# Side-chain substitutions in a minibinder for a bacterial hemerythrin protein

The target was a bacterial hemerythrin HHE cation-binding protein, or possibly one domain of it. Its binding site was a largely hydrophobic patch formed by helices and adjoining loops, bordered by glutamines and a lysine. All structures and binding effects described here were calculated, and none was measured.

Target sequence: MTTITDIMAESHAGCDELLARAENLAAGEDWRNLTEVFDAFVVATEKHFSNEENILFPKTEGILPPGGPVEVMKFEHRQMRDLIANLREQLSEQDQTGFLGEIETLLILMQQHNMKEEQILYPMLDQILSDEVDPLVQQMDLT

Starting 80-residue binder: SLPELVDLVEFRLYFLKGLPDKKVVDAADRLSDDVNNARTIREVIYHTENTIREVENLGVDDQIVDGALDRLKVVTERAR

Binder helix 1 laid L8, F11, Y14 and F15 across the patch, while its D7 formed a salt bridge with target K116 and a hydrogen bond to target Q112. Helix 4 supplied Q63, I64 and R71. Each mutant was made from, and compared with, the best design so far, called the parent sequence. All substitutions were in the binder.

## Helix 1 and the hydrophobic patch

The mutant L8→F/F15→D was a much poorer predicted binder, with no reliable bound structure. L8 had rested on target M115 and K116, and F15 on target L64, P69, I120, L121 and M124. Burying a carboxylate among nonpolar groups is costly, making aspartate the likelier cause, although the bulkier F8 may have contributed.

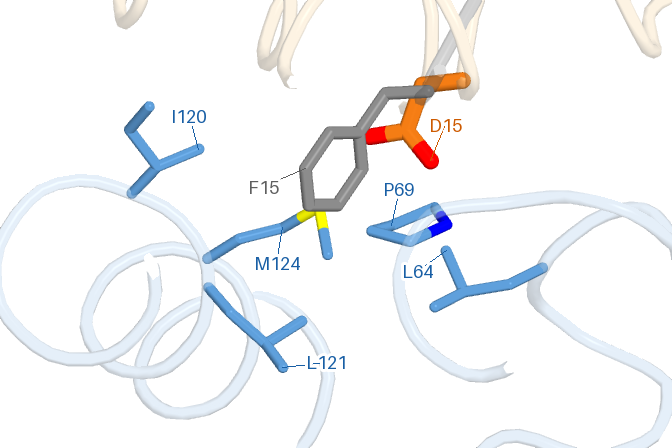
F15→D beside target L64, P69, I120, L121 and M124, with the old side chain gray, the new one orange and target residues blue. Dashes in these pictures mark polar contacts in a single prediction; the text follows the consensus of the predictions, so the two can differ.

D7→N/Y14→F was predicted to weaken binding greatly, and its placement on the target was uncertain. Asparagine removed the charge that had paired with target K116. Phenylalanine removed the hydroxyl from a ring that had lain against target G68, P69 and V72. Which of these modest changes mattered could not be determined.

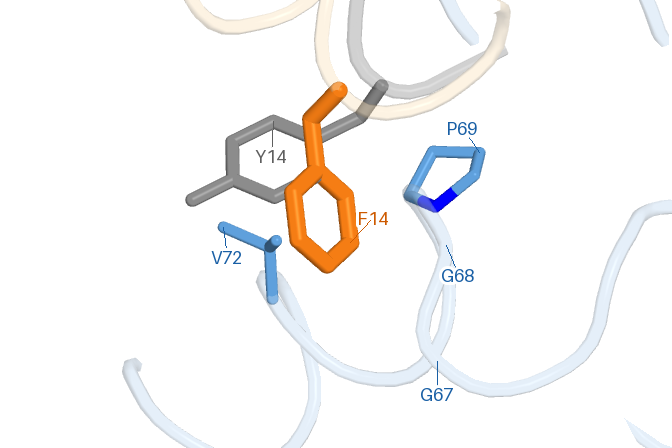
Y14→F, laid onto the earlier design's pose, near target G67, G68, P69 and V72.

With D7→R/F15→W, predicted binding was again far weaker, and no dependable complex emerged. Arginine put a positive charge where D7 had met target K116, and tryptophan may have been too large for the space F15 had filled. The starting design remained the parent sequence.

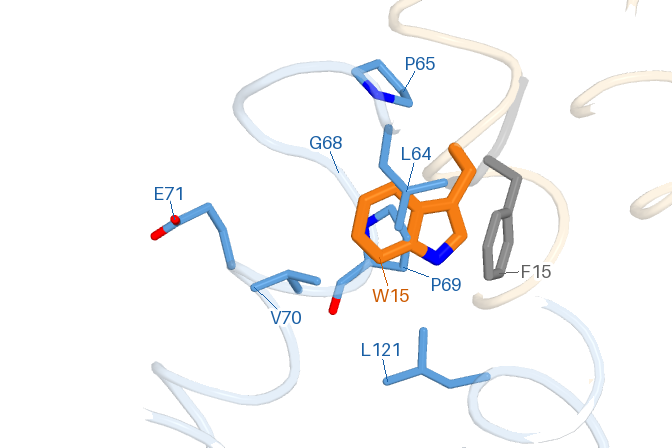
F15→W, laid onto the earlier design's pose, with target L64, P65, G68, P69, V70, E71 and L121.

## Helix 4 and the flanks of helix 1

P3→F/G67→L was predicted to strengthen binding and became the parent sequence. Binder G67, in helix 4, had only grazed target M124 and Q127, whereas leucine packed against both and reached I128. This added nonpolar contact plausibly explained the gain, since neither residue at position 3 touched the target steadily, though the substitutions were not tested separately. Binder E4 also gained a backbone hydrogen bond to target Q112, and binder Q63 lost its packing on I128.

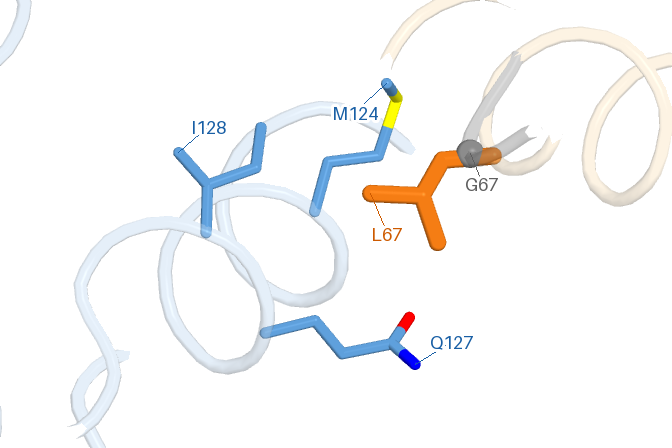
G67→L with target M124, Q127 and I128.

For E4→H/L19→W, predicted binding was much weaker. Histidine kept the packing and backbone hydrogen bond that E4 had made with target Q112. In the loop after helix 1, tryptophan settled against target P65, which L19 had scarcely reached. These contacts did not explain the loss.

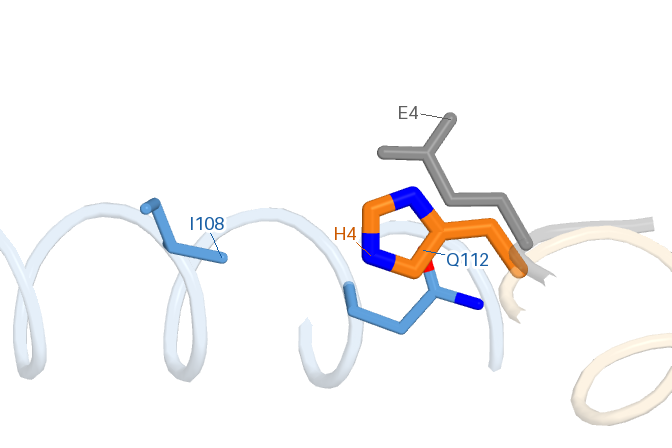
E4→H near target I108 and Q112.

L8→Y/F11→M gave a far poorer predicted binder that could not be placed with confidence. F11 had sat centrally among target P69, V72, M73, K116, I120 and L121, and a flexible methionine probably filled that space less well than a flat ring. Tyrosine may also have crowded target M115 and K116.

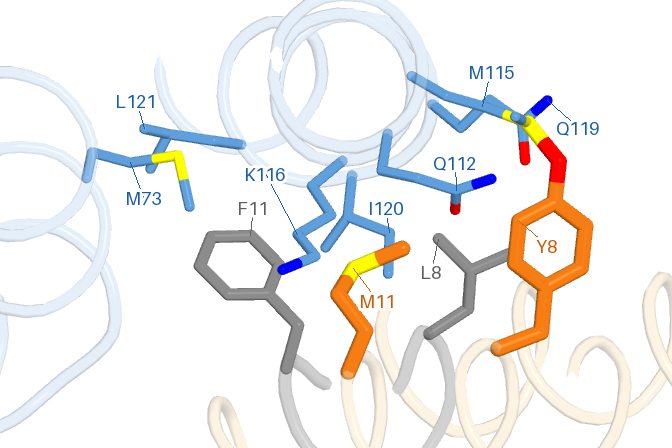
F11→M and L8→Y with target M73, Q112, M115, K116, Q119, I120 and L121.

Q63→M/L67→Q was predicted to weaken binding. Methionine improved on the marginal contact of Q63 with target I128, but glutamine at 67 retained only M124, giving up Q127 and I128. Binder R71 shifted its packing from target M124 to P123. New contacts, including a hydrogen bond from binder R12 to target Q119, apparently did not compensate for the lost leucine.

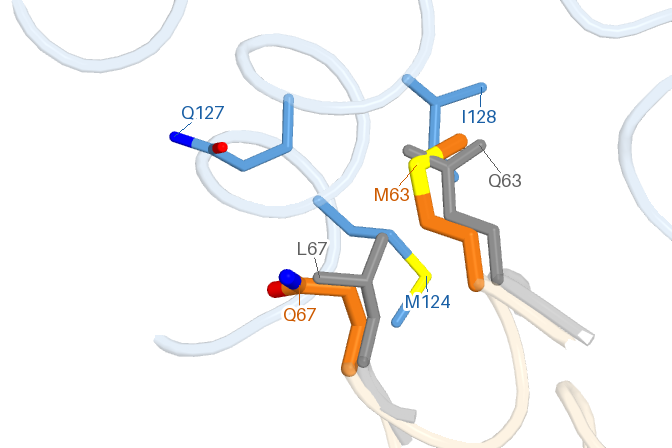
L67→Q and Q63→M with target M124, Q127 and I128.

Predicted binding was far weaker for F15→I/R78→N, which yielded no trustworthy bound arrangement. R78, in helix 4, had only brushed target Q119, so suspicion fell mainly on position 15. Isoleucine is hydrophobic, but its shorter, branched shape may not have spanned the surface from target L64 to M124.

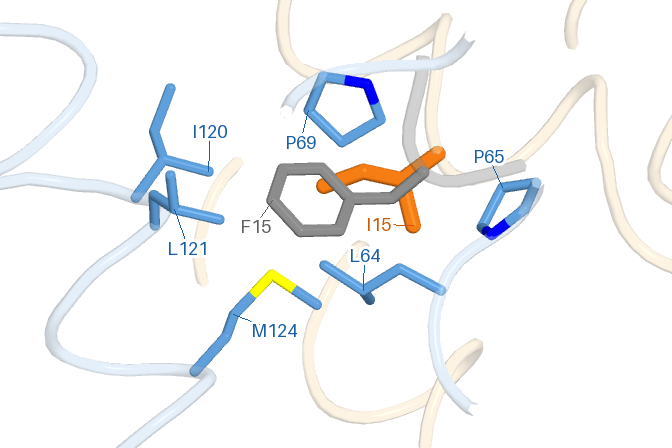
F15→I with target L64, P65, P69, I120, L121 and M124.

## The middle of helix 1 and its helix 4 neighbors

R12→Y/Y14→W was predicted to weaken binding sharply. Both new rings kept the old partners, target I120 for position 12 and target G68, P69 and V72 for position 14. However, binder E4 and D7 lost their hydrogen bonds to target Q112, while D7 gained packing on K116. The added bulk may have displaced the helix.

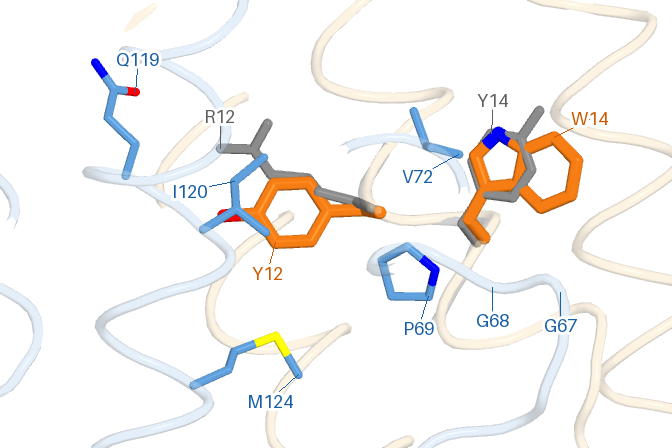
Y14→W and R12→Y with target G67, G68, P69, V72, Q119, I120 and M124.

E10→N/R12→A produced a much better predicted binder and was carried forward as the parent sequence. Position 10 had no lasting target contact before or after, and alanine still touched target I120. Binder F3, D7 and L8 gained packing on target Q112, K116 and Q119, respectively. A small, helix-favoring residue at 12 may have let the helix seat better, although an indirect effect of N10 remained possible. The E4 and D7 hydrogen bonds to Q112 disappeared here too, so they were evidently dispensable.

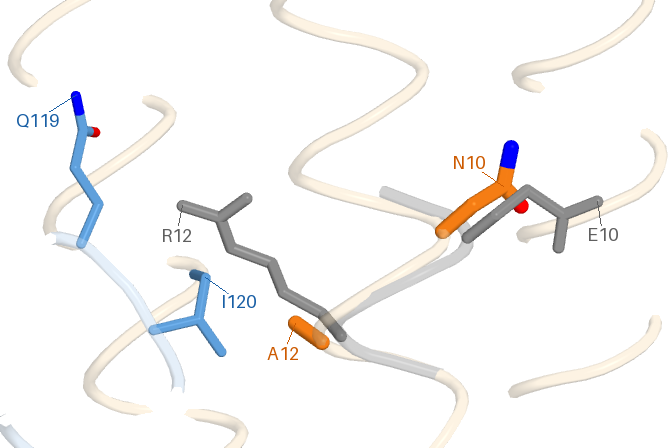
R12→A and E10→N with target Q119 and I120.

Y14→N/I64→L left predicted binding about the same and was not kept. Asparagine touched only target P69, losing G68 and V72. In helix 4, the new leucine kept the contact with target I128 and added one with the target's own L64. Either the changes offset each other or neither mattered much.

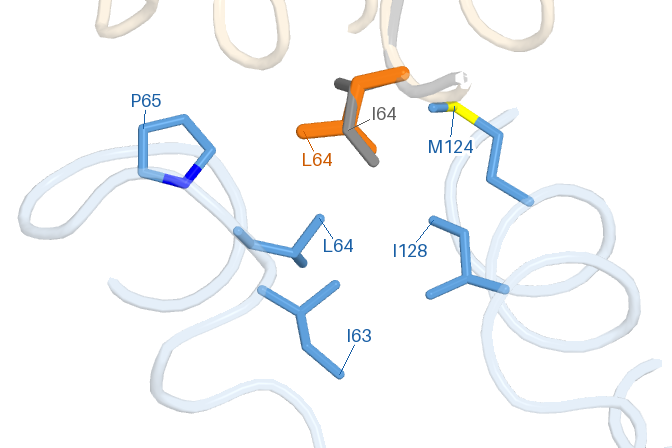
Binder I64→L with target I63, L64, P65, M124 and I128.

The mutant F11→W/L67→Y was a far poorer predicted binder. Tryptophan kept most partners of F11 but lost target L121, while tyrosine met the same residues as L67. Binder D7 lost its salt bridge to target K116, and binder F3 left Q112. An oversized ring at 11 may have lifted helix 1, though Y67 could have shared responsibility.

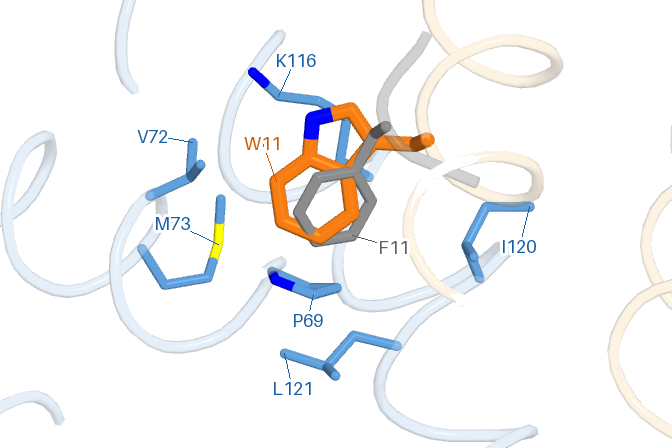
F11→W with target P69, V72, M73, K116, I120 and L121.

A12→R/L67→G, which restored two starting residues, made predicted binding much weaker. Glycine barely reached target M124 and lost Q127 and I128. Arginine still touched target I120, but binder L8 lost K116 and Q119, and F3 lost Q112. The return of the D7 hydrogen bond to Q112 and of Q63 packing on I128 did not make up the difference. Because F3 and N10 were still present, this result supported the value of A12, L67 or both.

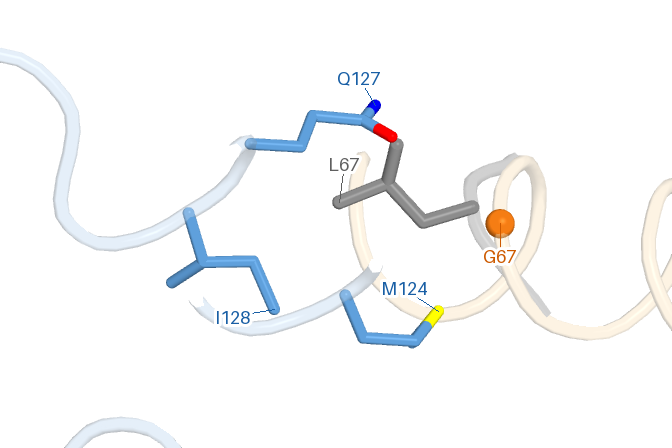
Binder L67→G with target M124, Q127 and I128.

## Contacts across the patch and its polar border

F3→Q/D7→Q had little effect on predicted binding, and the parent sequence stayed. Q3 made only glancing contact with target Q112, while Q7 packed there and gave up the salt bridge to target K116. That ion pair was therefore not essential in this background, perhaps because exposed charges are well solvated by water. Charge loss alone thus seemed an incomplete explanation for the earlier D7→N/Y14→F result.

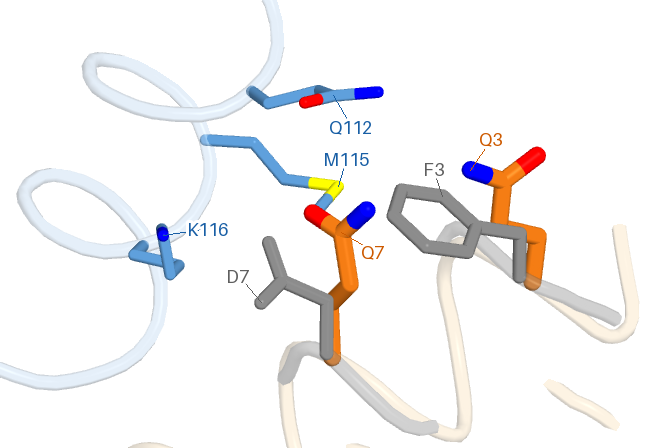
D7→Q and F3→Q with target Q112, M115 and K116.

F11→M/A68→Y was predicted to weaken binding substantially. Methionine lost the contacts of F11 with target V72 and L121. In helix 4, tyrosine packed against target M124, which A68 had hardly touched, but neighboring L67 lost target I128. Both mutants containing M11 had fared badly, suggesting a need for the ring, although each carried a second substitution.

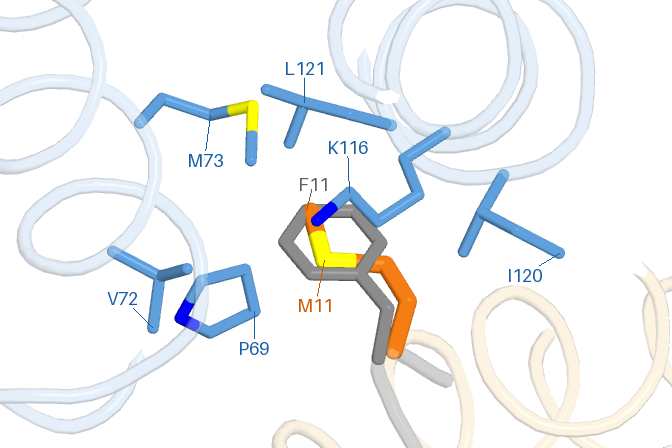
F11→M with target P69, V72, M73, K116, I120 and L121.

Predicted binding was essentially unchanged by Y14→E/T48→V, which was not adopted. Glutamate kept target P69 and V72 but lost G68, and position 48, in helix 3, made no steady target contact in either form. Tolerance of both asparagine and glutamate suggested that position 14 lay at an exposed edge and did not require an aromatic ring.

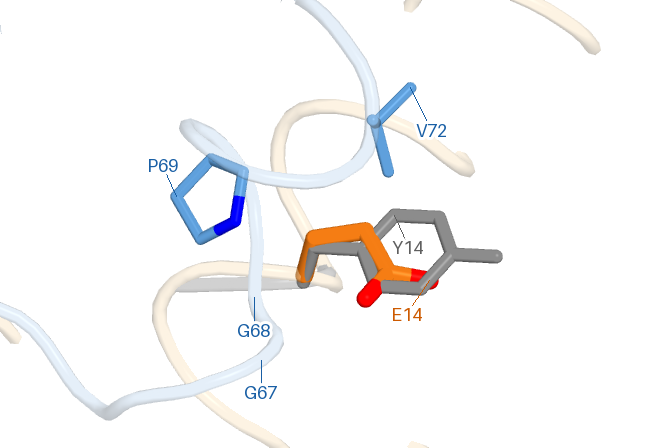
Y14→E with target G67, G68, P69 and V72.

L8→M/F15→Y was a poorer predicted binder. Methionine kept the partners of L8 and added target I120, while tyrosine kept all those of F15. Binder E4 and D7 regained hydrogen bonds to target Q112 as F3 lost its contact there. The contacts alone did not account for the decline, but placing a hydroxyl in nonpolar surroundings may have carried a desolvation cost.

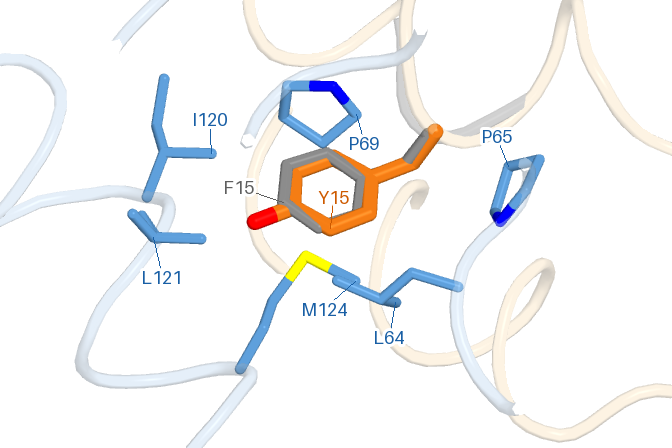
F15→Y with target L64, P65, P69, I120, L121 and M124.

With F3→V/R71→Y, predicted binding was far weaker. Valine lost the contact with target Q112. Tyrosine, in helix 4, still lay against target I120, P123 and M124, but exchanged the arginine's hydrogen bond to the Q119 backbone for bonds to the P123 and M124 backbone. Binder L8, A12 and L67 lost target Q119, I120 and I128, respectively. Since position 3 had tolerated glutamine, the rigid ring at 71 was the likelier source of disruption.

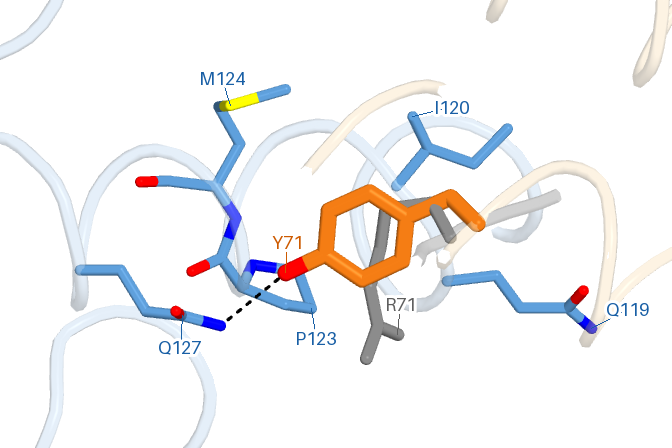
R71→Y with target Q119, I120, P123, M124 and Q127.

## The complete interface

The best design carried P3→F/E10→N/R12→A/G67→L and was a far better predicted binder than the starting design. Its confidently modelled interface also showed hydrogen bonds from binder E4 to target Q111 and from binder R78 to target Q119.

Final binder sequence: SLFELVDLVNFALYFLKGLPDKKVVDAADRLSDDVNNARTIREVIYHTENTIREVENLGVDDQIVDLALDRLKVVTERAR

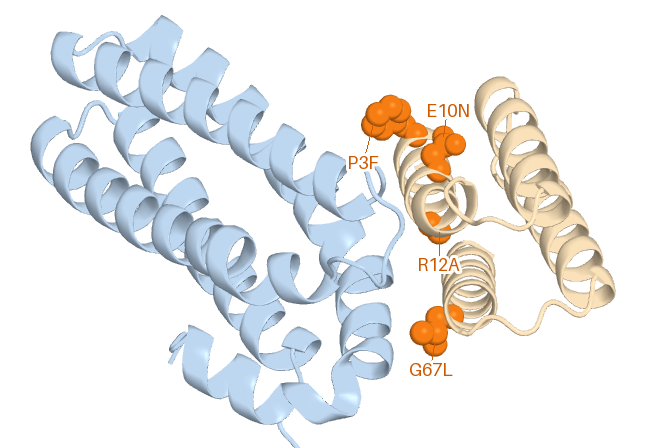
The whole final complex, with the target pale blue, the binder pale orange and side chains that differ from the start as orange spheres.

The predictions favored a closely fitted hydrophobic center, with binder F11 against target V72, M73 and L121 and binder F15 between target L64 and M124. Every mutant that replaced either phenylalanine fared worse, whether the new residue was larger, smaller or more polar, although all carried a second substitution. Around this center, the preferred side chains were leucine at 8 against target M115 and K116, a small residue at 12 beside target I120, and leucine at 67 covering target M124, Q127 and I128. Arginine at 71 combined packing with a hydrogen bond to the target Q119 backbone.

The edges were more permissive, accepting glutamines at binder positions 3 and 7, asparagine or glutamate at 14, and leucine at 64. Extra hydrogen bonds to target Q112 were no guide to improvement. The predictions argued chiefly against polar groups at 15, bulky residues at 12, glycine or glutamine at 67, and new aromatic rings where the two helices already fitted the target closely.